Researcher: The target is an L7Ae/L30e/S12e/Gadd45 family ribosomal protein from Pumilibacter: MRRDKAETLIGFAVKAAKTVFGADTLERAKTRYYVIIVCKTASGNTLKKITEIAAQKKTPVIVAENELQYTVGRKNCKVIAITDRQMSEAIMDNLGENYHLINSEVM

The starting nanobody, numbered sequentially along its chain, is: QVQLVESGGGSAQPGGSLRLSCAVSGSVDLIVIMGWFRQAPGKQRELVARIATGNGTINYADSVKGRFTISRDNGWNTVYLQSNSLKPEDSAVYYCNVLGRLSADSPFQDYWGQGTQVTVSS

A model of the two together, with the target as the first chain:
């Protein structure tokens, strides 16, 4: 199976420590987010938090069809934010069929 | 609740064209992606085309590239599939599909239309 290029780029951001994991940590962190990636299987409570964070920070959201845990190497990870502008742009420019961009205006 | 109503199916000759439409209605907080799947007898349902509402990105199945075009109205209330250069292999029930959520605290779910039959004579 050919890996999605967006998955590879997300993995690079993780290795470069340009990420924040989890809805509660995203809510508390003061760093700038350039894109938030959420699994479609995230709970309603998690989605509500992400919707509020994205609206407040005007951050694009990507919905992932596949579980993030294999991409980021973290059990039960449903949410990740990317904290590097250039990496975030590369991810958003290389979305395949399993990653769907939502902009903050429709959130 | 989200309601999807397909139209525009029917019979065509090889090389002909059909335009499918899907009207999307009901209370929905967010639609992420819209598209078309199809299922021929004895086969699994397969993707035909999908369009992302956030940036307009389109994905086609290899079997329809260059022949089919997905589009939508400005309000994302209707998604279309213009199906040109039809082949007998395109005969199937075509389903409209939406990935979305009903409220900000609801999980994402796939919603499906009832399907519309496309038959291309051999």
């Amino acid at each position: 199976m050919r890996r999605d290029k967006a998955e590879t780029l997300i993995g690079f951001a993780v290795k470069a420590a340009k990420t924040v994991f989890g809805a509660d940590t995203l809510e508390r962190a003061k760093t700038r987010y350039y894109v938030i990636i959420v699994c479609k299987t995230a709970s309603g409570n998690t989605l509500k938090k992400i919707t509020e964070i994205a609206a407040q920070k005007k951050t694009p959201v990507i919905v992932a069809e596949n579980e993030l845990q294999y991409t980021v190497g973290r059990k039960n990870c449903k949410v990740i934010a990317i904290t590097d502008r250039q990496m975030s742009e590369a991810i958003m420019d290389n979305l395949g069929e399993n990653y769907h961009l939502i902009n903050s205006e429709v959130m | 609740q989200v309601q999807l109503v397909e139209s525009g199916g029917g019979s065509a000759q090889p090389g002909g064209s059909l335009r499918l439409s899907c009207a999307v209605s009901g209370s929905v907080d967010l639609i992420v992606i819209m598209g078309w799947f199809r299922q021929a007898p004895g086969k699994q349902r397969e993707l035909v085309a999908r369009i992302a509402t956030g940036n307009g990105t389109i994905n086609y199945a290899d079997s329809v590239k260059g022949r089919f075009t997905i589009s939508r109205d400005n309000g994302w209330n209707t998604v279309y599939l213009q199906s040109n250069s039809l082949k007998p292999e395109d005969s199937a029930v075509y389903y409209c599909n939406v990935l979305g959520r009903l409220s900000a605290d609801s999980p994402f779910q796939d919603y499906w239309g009832q399907g519309t039959q496309v038959t291309v004579s051999s």

Modeller: Every structure and outcome here is computed, and none is measured.

Researcher: How does N59D/D105S compare with the starting design, our reference, in affinity?

Modeller: It is predicted to fall far short. In the reference, N59 in CDR2 rests against target E97, and D105 in CDR3 against target K48. The variant has no reliable pose. Placing an acid beside E97 and removing one beside K48 could both hurt.

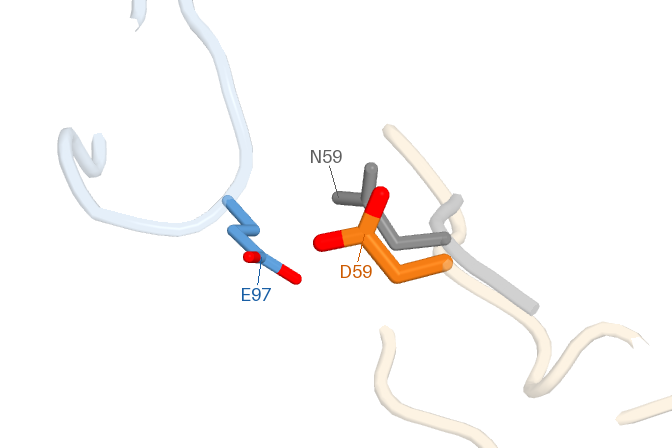
N59D near target E97, with the old side chain gray, the new one orange and target residues blue. In every panel, a dashed line is a polar contact in that particular model; the text goes by what most predictions agree on, which may be fewer bonds.

Researcher: Does D29L make the association less stable?

Modeller: No, predicted stability rises, so this becomes the reference. Neither residue at this CDR1 position touches the target steadily. Binder R101 trades its hydrogen bond to target T51 for packing on target L47, while binder L30 and V32 lose target I102 and V63, respectively. These shifts don't readily explain the gain.

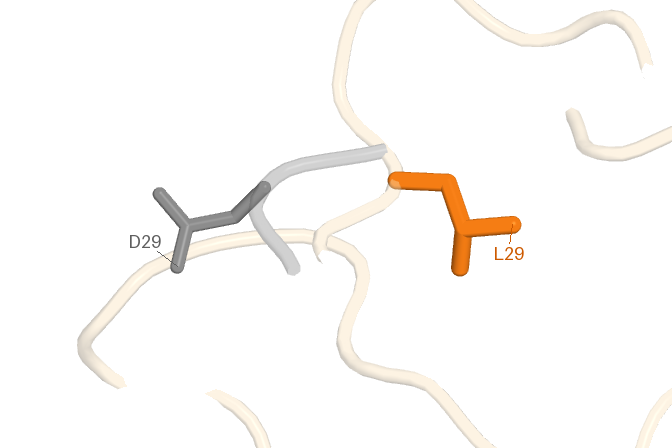
D29L, with the old binder laid onto the new pose and no target residue close enough to draw.

Researcher: Is A52N harmful or helpful?

Modeller: Neither, by prediction, so the reference stays. In CDR2, alanine only grazes target H100, whereas asparagine hydrogen-bonds to the backbone of target L101. That may be offset as binder L99 loses target K40 and binder D110 approaches the like charge of target E65.

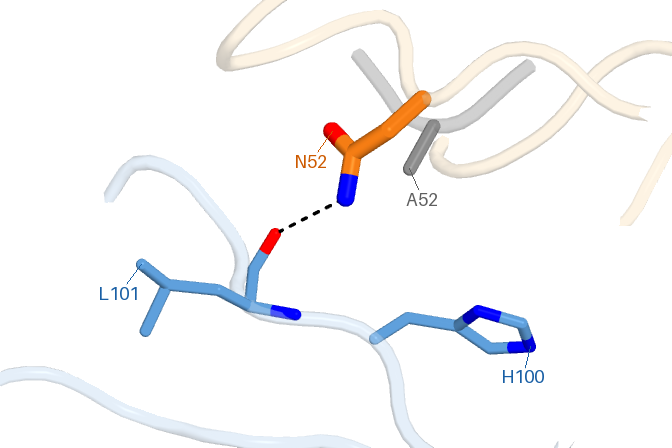
A52N with target H100 and L101.

Researcher: Is P107A/D110Y harmful or helpful to the complex?

Modeller: Harmful in the model. In CDR3, P107 packs against G44 in a target helix, which alanine merely brushes. Tyrosine replaces D110's salt bridge to target K40 with a hydrogen bond, and binder L99 loses K40 too. Lost proline rigidity or lost charge pairing could be responsible.

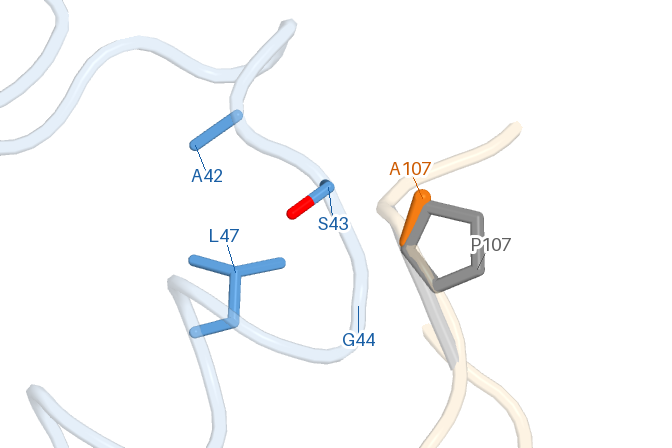
P107A with target A42, S43, G44 and L47.

Researcher: How does F108Y compare in affinity?

Modeller: Its predicted affinity is far lower. F108 in CDR3 lies against target K40, L47 and V63, and with tyrosine no dependable pose emerges. This largely hydrophobic site may lack room or a partner for the hydroxyl.

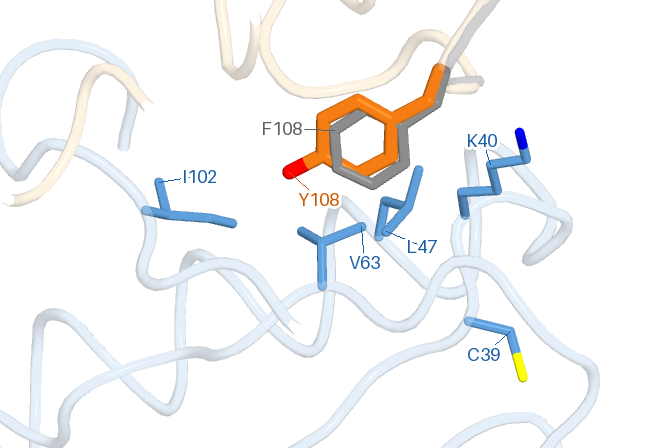
F108Y with target C39, K40, L47, V63 and I102.

Researcher: Does A104F/D105N destabilize the association?

Modeller: Yes, it is predicted to be much less stable. In CDR3, A104 grazes target K48 and M107, while phenylalanine packs on target T51. Position 105 stays loosely beside target G44 and K48, and binder R101 regains its bond to T51. The added contacts don't explain the drop, though losing an acid near K48 might contribute.

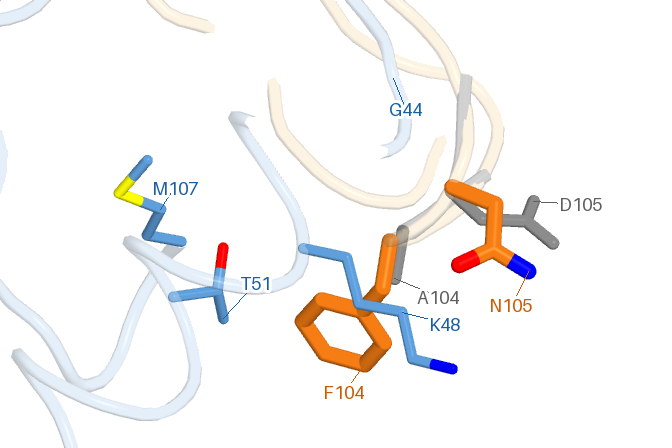
A104F/D105N with target G44, K48, T51 and M107.

Researcher: Does L99E help or harm?

Modeller: It does great predicted harm. L99 in CDR3 packs against target K40, and glutamate leaves the pose uncertain. An acid could pair with lysine, but this spot probably favors nonpolar contact with the lysine's carbon chain, and acidic target E65 is nearby.

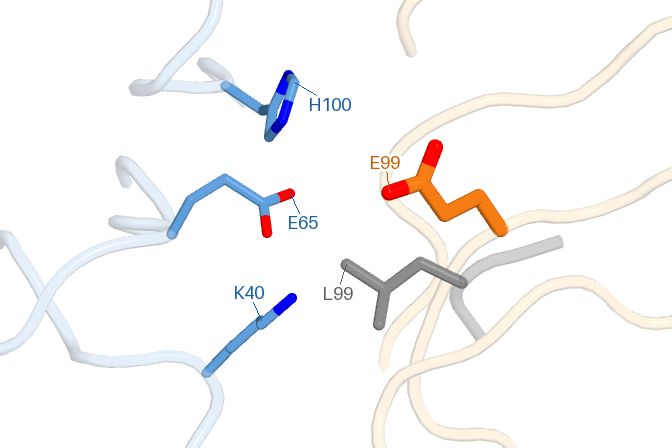
L99E with target K40, E65 and H100.

Researcher: Is A52L harmful or helpful to the complex?

Modeller: Harmful, as modelled. Leucine packs on target H100, which alanine hardly reaches. However, binder R50 gives up its salt bridge with target E65 and settles against target E97, which binder N59 loses. Nonpolar bulk here seems to disturb neighboring CDR2 contacts.

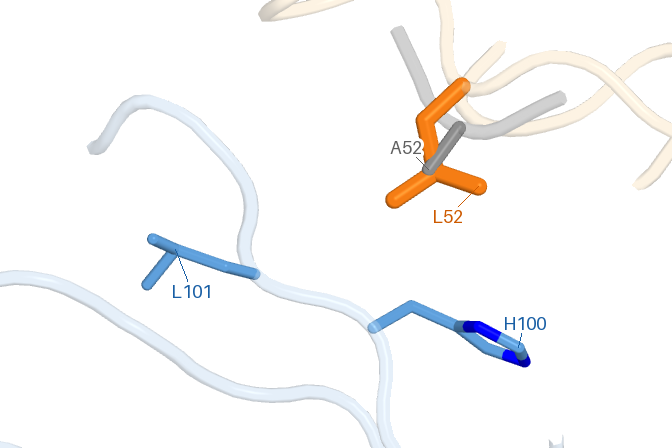
A52L with target H100 and L101.

Researcher: How does R101F compare with the reference?

Modeller: It falls short in predicted affinity. In CDR3, arginine packs on target L47, while phenylalanine reaches target K40, L47 and V63, and the pose shifts. Binder L30 regains target I102, but binder F108 loses L47, and binder L99 and D110 lose K40. The new ring may compete for the site F108 already fills.

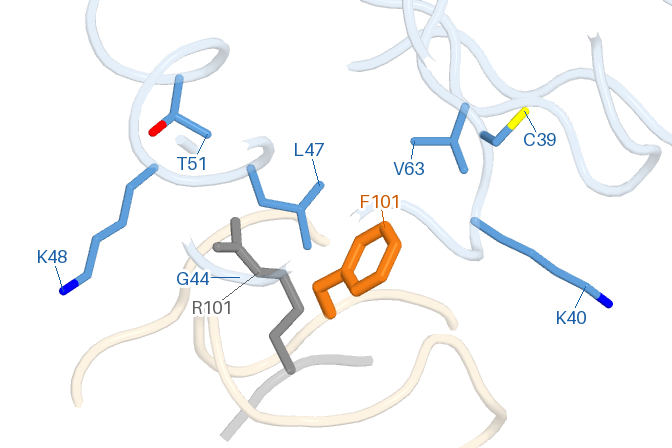
R101F with target C39, K40, G44, L47, K48, T51 and V63.

Researcher: Does V32A make the association less stable?

Modeller: No, computed stability improves, and this is the new reference. Alanine keeps valine's contact from CDR1 to target I102. Binder R50 gains packing on target H100, while binder N59 loses target E97. A smaller side chain may let the loops settle more comfortably.

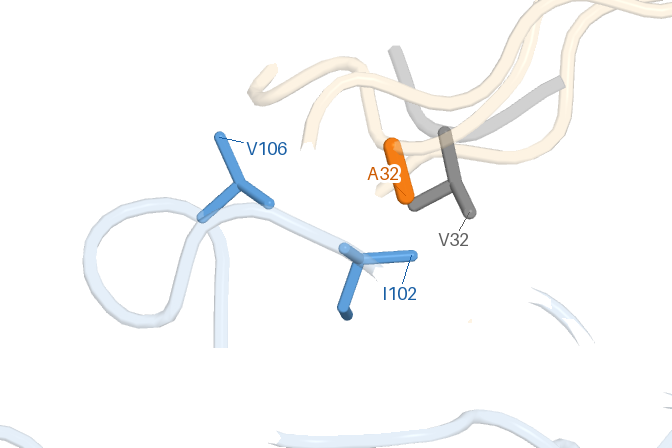
V32A with target I102 and V106.

Researcher: Is T53K/G54D harmful or helpful?

Modeller: Very harmful, the prediction suggests, with no trustworthy pose. In CDR2, T53 hydrogen-bonds to the backbone of target N103, and G54 bonds backbone to backbone with L101 in a target strand. Either larger, charged replacement could spoil this close approach.

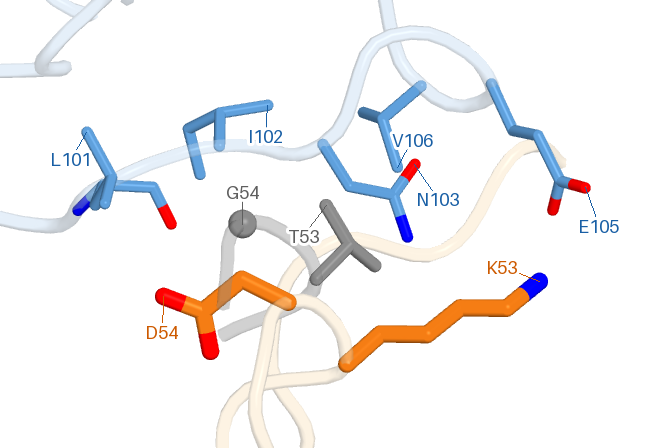
T53K/G54D with target L101, I102, N103, E105 and V106.

Researcher: Does I31K/S106H help or harm the complex?

Modeller: It harms the modelled complex severely, leaving the pose unresolved. I31 in CDR1 only brushes target V106, and S106 in CDR3 brushes target G44 and L47. Such light contacts explain little, though either edit might upset a loop's shape.

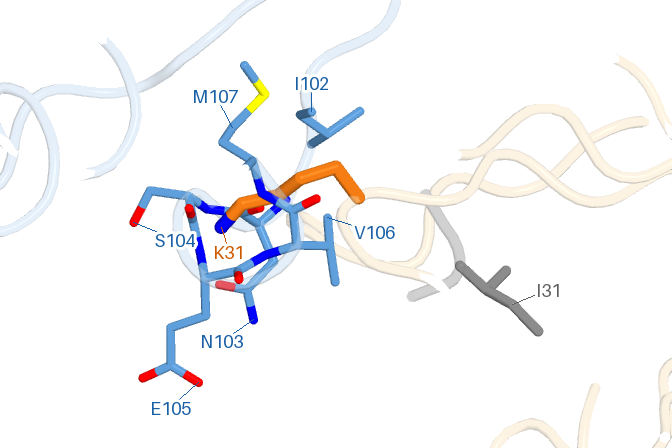
I31K, laid onto the earlier design's pose, with target I102 through M107.

Researcher: How does D110L compare in affinity?

Modeller: It is predicted to bind far more weakly, with no convincing pose. Leucine cannot make this CDR3 aspartate's salt bridge to target K40. Together with the step containing D110Y, this suggests the negative charge matters.

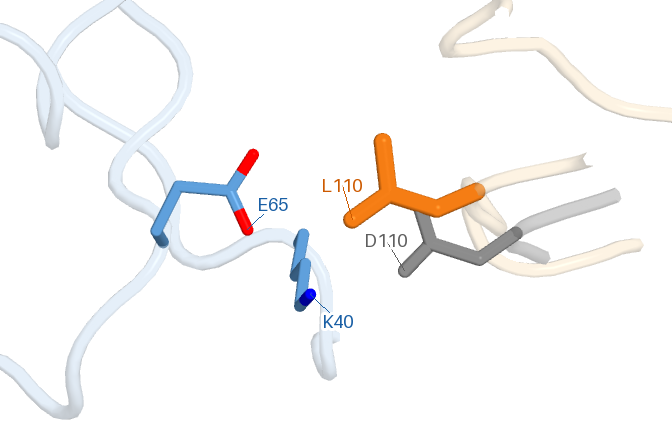
D110L with target K40 and E65.

Researcher: Does A52N/T57L destabilize the association?

Modeller: No, predicted stability increases, making this the reference. In CDR2, N52 again replaces a glancing contact with a hydrogen bond to target L101's backbone. L57 packs on target L95, where threonine had no steady partner. Binder R101 gains packing on target V106, F108 on target I102, and N59 on target E97. Binder R50 loses target H100, and binder D105 loses a salt bridge to target K48. A52N alone was neutral, which points to the hydrophobic leucine, but that step preceded V32A and T57L is untested alone.

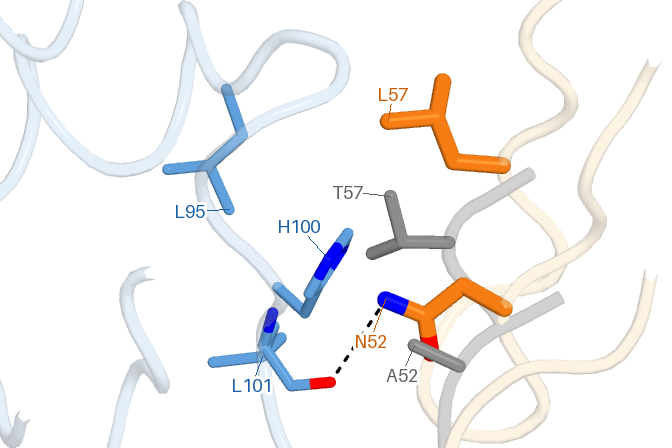
A52N/T57L with target L95, H100 and L101.

Researcher: Is L30S harmful or helpful?

Modeller: Very harmful, by prediction. In CDR1, serine still touches target V106, as leucine does, and adds a hydrogen bond to its backbone. But binder R101 loses both its packing and its backbone bond there, and binder L99 loses target K40. Leucine's nonpolar bulk may support this arrangement.

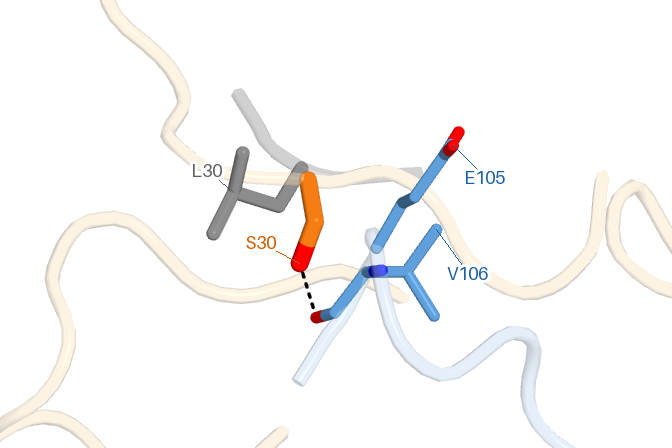
L30S with target E105 and V106.

Researcher: Is A32V harmful or helpful to the complex?

Modeller: Harmful in the model. Alanine now just skims target I102 and V106, whereas valine packs on target H100 and I102. Binder L30, R101 and D105 regain target I102, T51 and K48, respectively. However, R101 loses target V106, and the binder's framework L47 loses target E97. Both comparisons at this position favor alanine, perhaps because it leaves room for its neighbors.

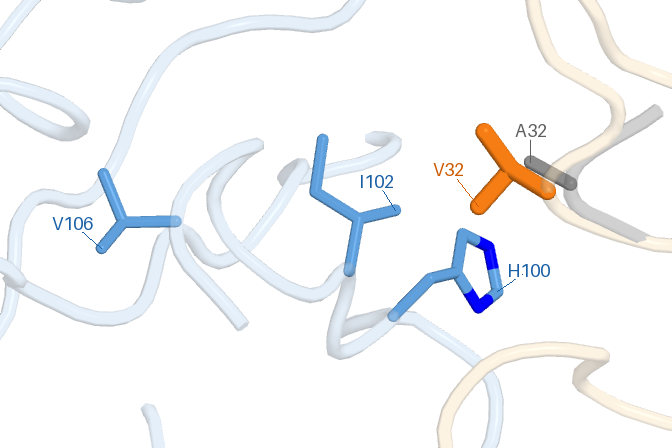
A32V with target H100, I102 and V106.

Researcher: Which design is best overall?

Modeller: The one carrying D29L/V32A/A52N/T57L. It is predicted to bind far better than the start, with a moderately confident interface: QVQLVESGGGSAQPGGSLRLSCAVSGSVLLIAIMGWFRQAPGKQRELVARINTGNGLINYADSVKGRFTISRDNGWNTVYLQSNSLKPEDSAVYYCNVLGRLSADSPFQDYWGQGTQVTVSS

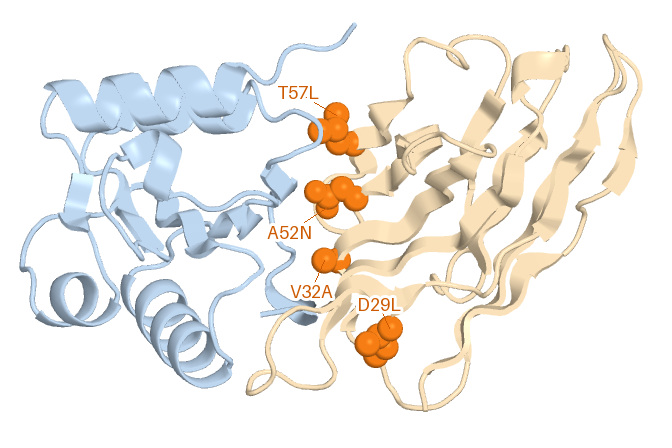
The final complex, with the target pale blue, the binder pale orange and side chains that differ from the start as orange spheres.

Researcher: What does this target want from a binder?

Modeller: The predictions favor nonpolar packing bordered by charge pairs. Binder F108 covers target L47, V63, I102 and V106, while binder L30 and R101 also hold V106. Target K40 is best met by leucine at binder 99 and aspartate at 110, and target E65 pairs with binder R50.

In CDR2, they favor keeping T53 and G54 against the target backbone, with N52 bonding to target L101 and L57 on target L95. In CDR1, I33 rests on target H100, alanine suits position 32, and leucine suits 29 for unclear reasons.

They disfavor a hydroxyl on binder 108, an aromatic ring at 101, an acid at 99, serine at 30, and leucine at 52 or 110. Extra contacts at one position often come with a weaker predicted complex when neighboring residues lose theirs.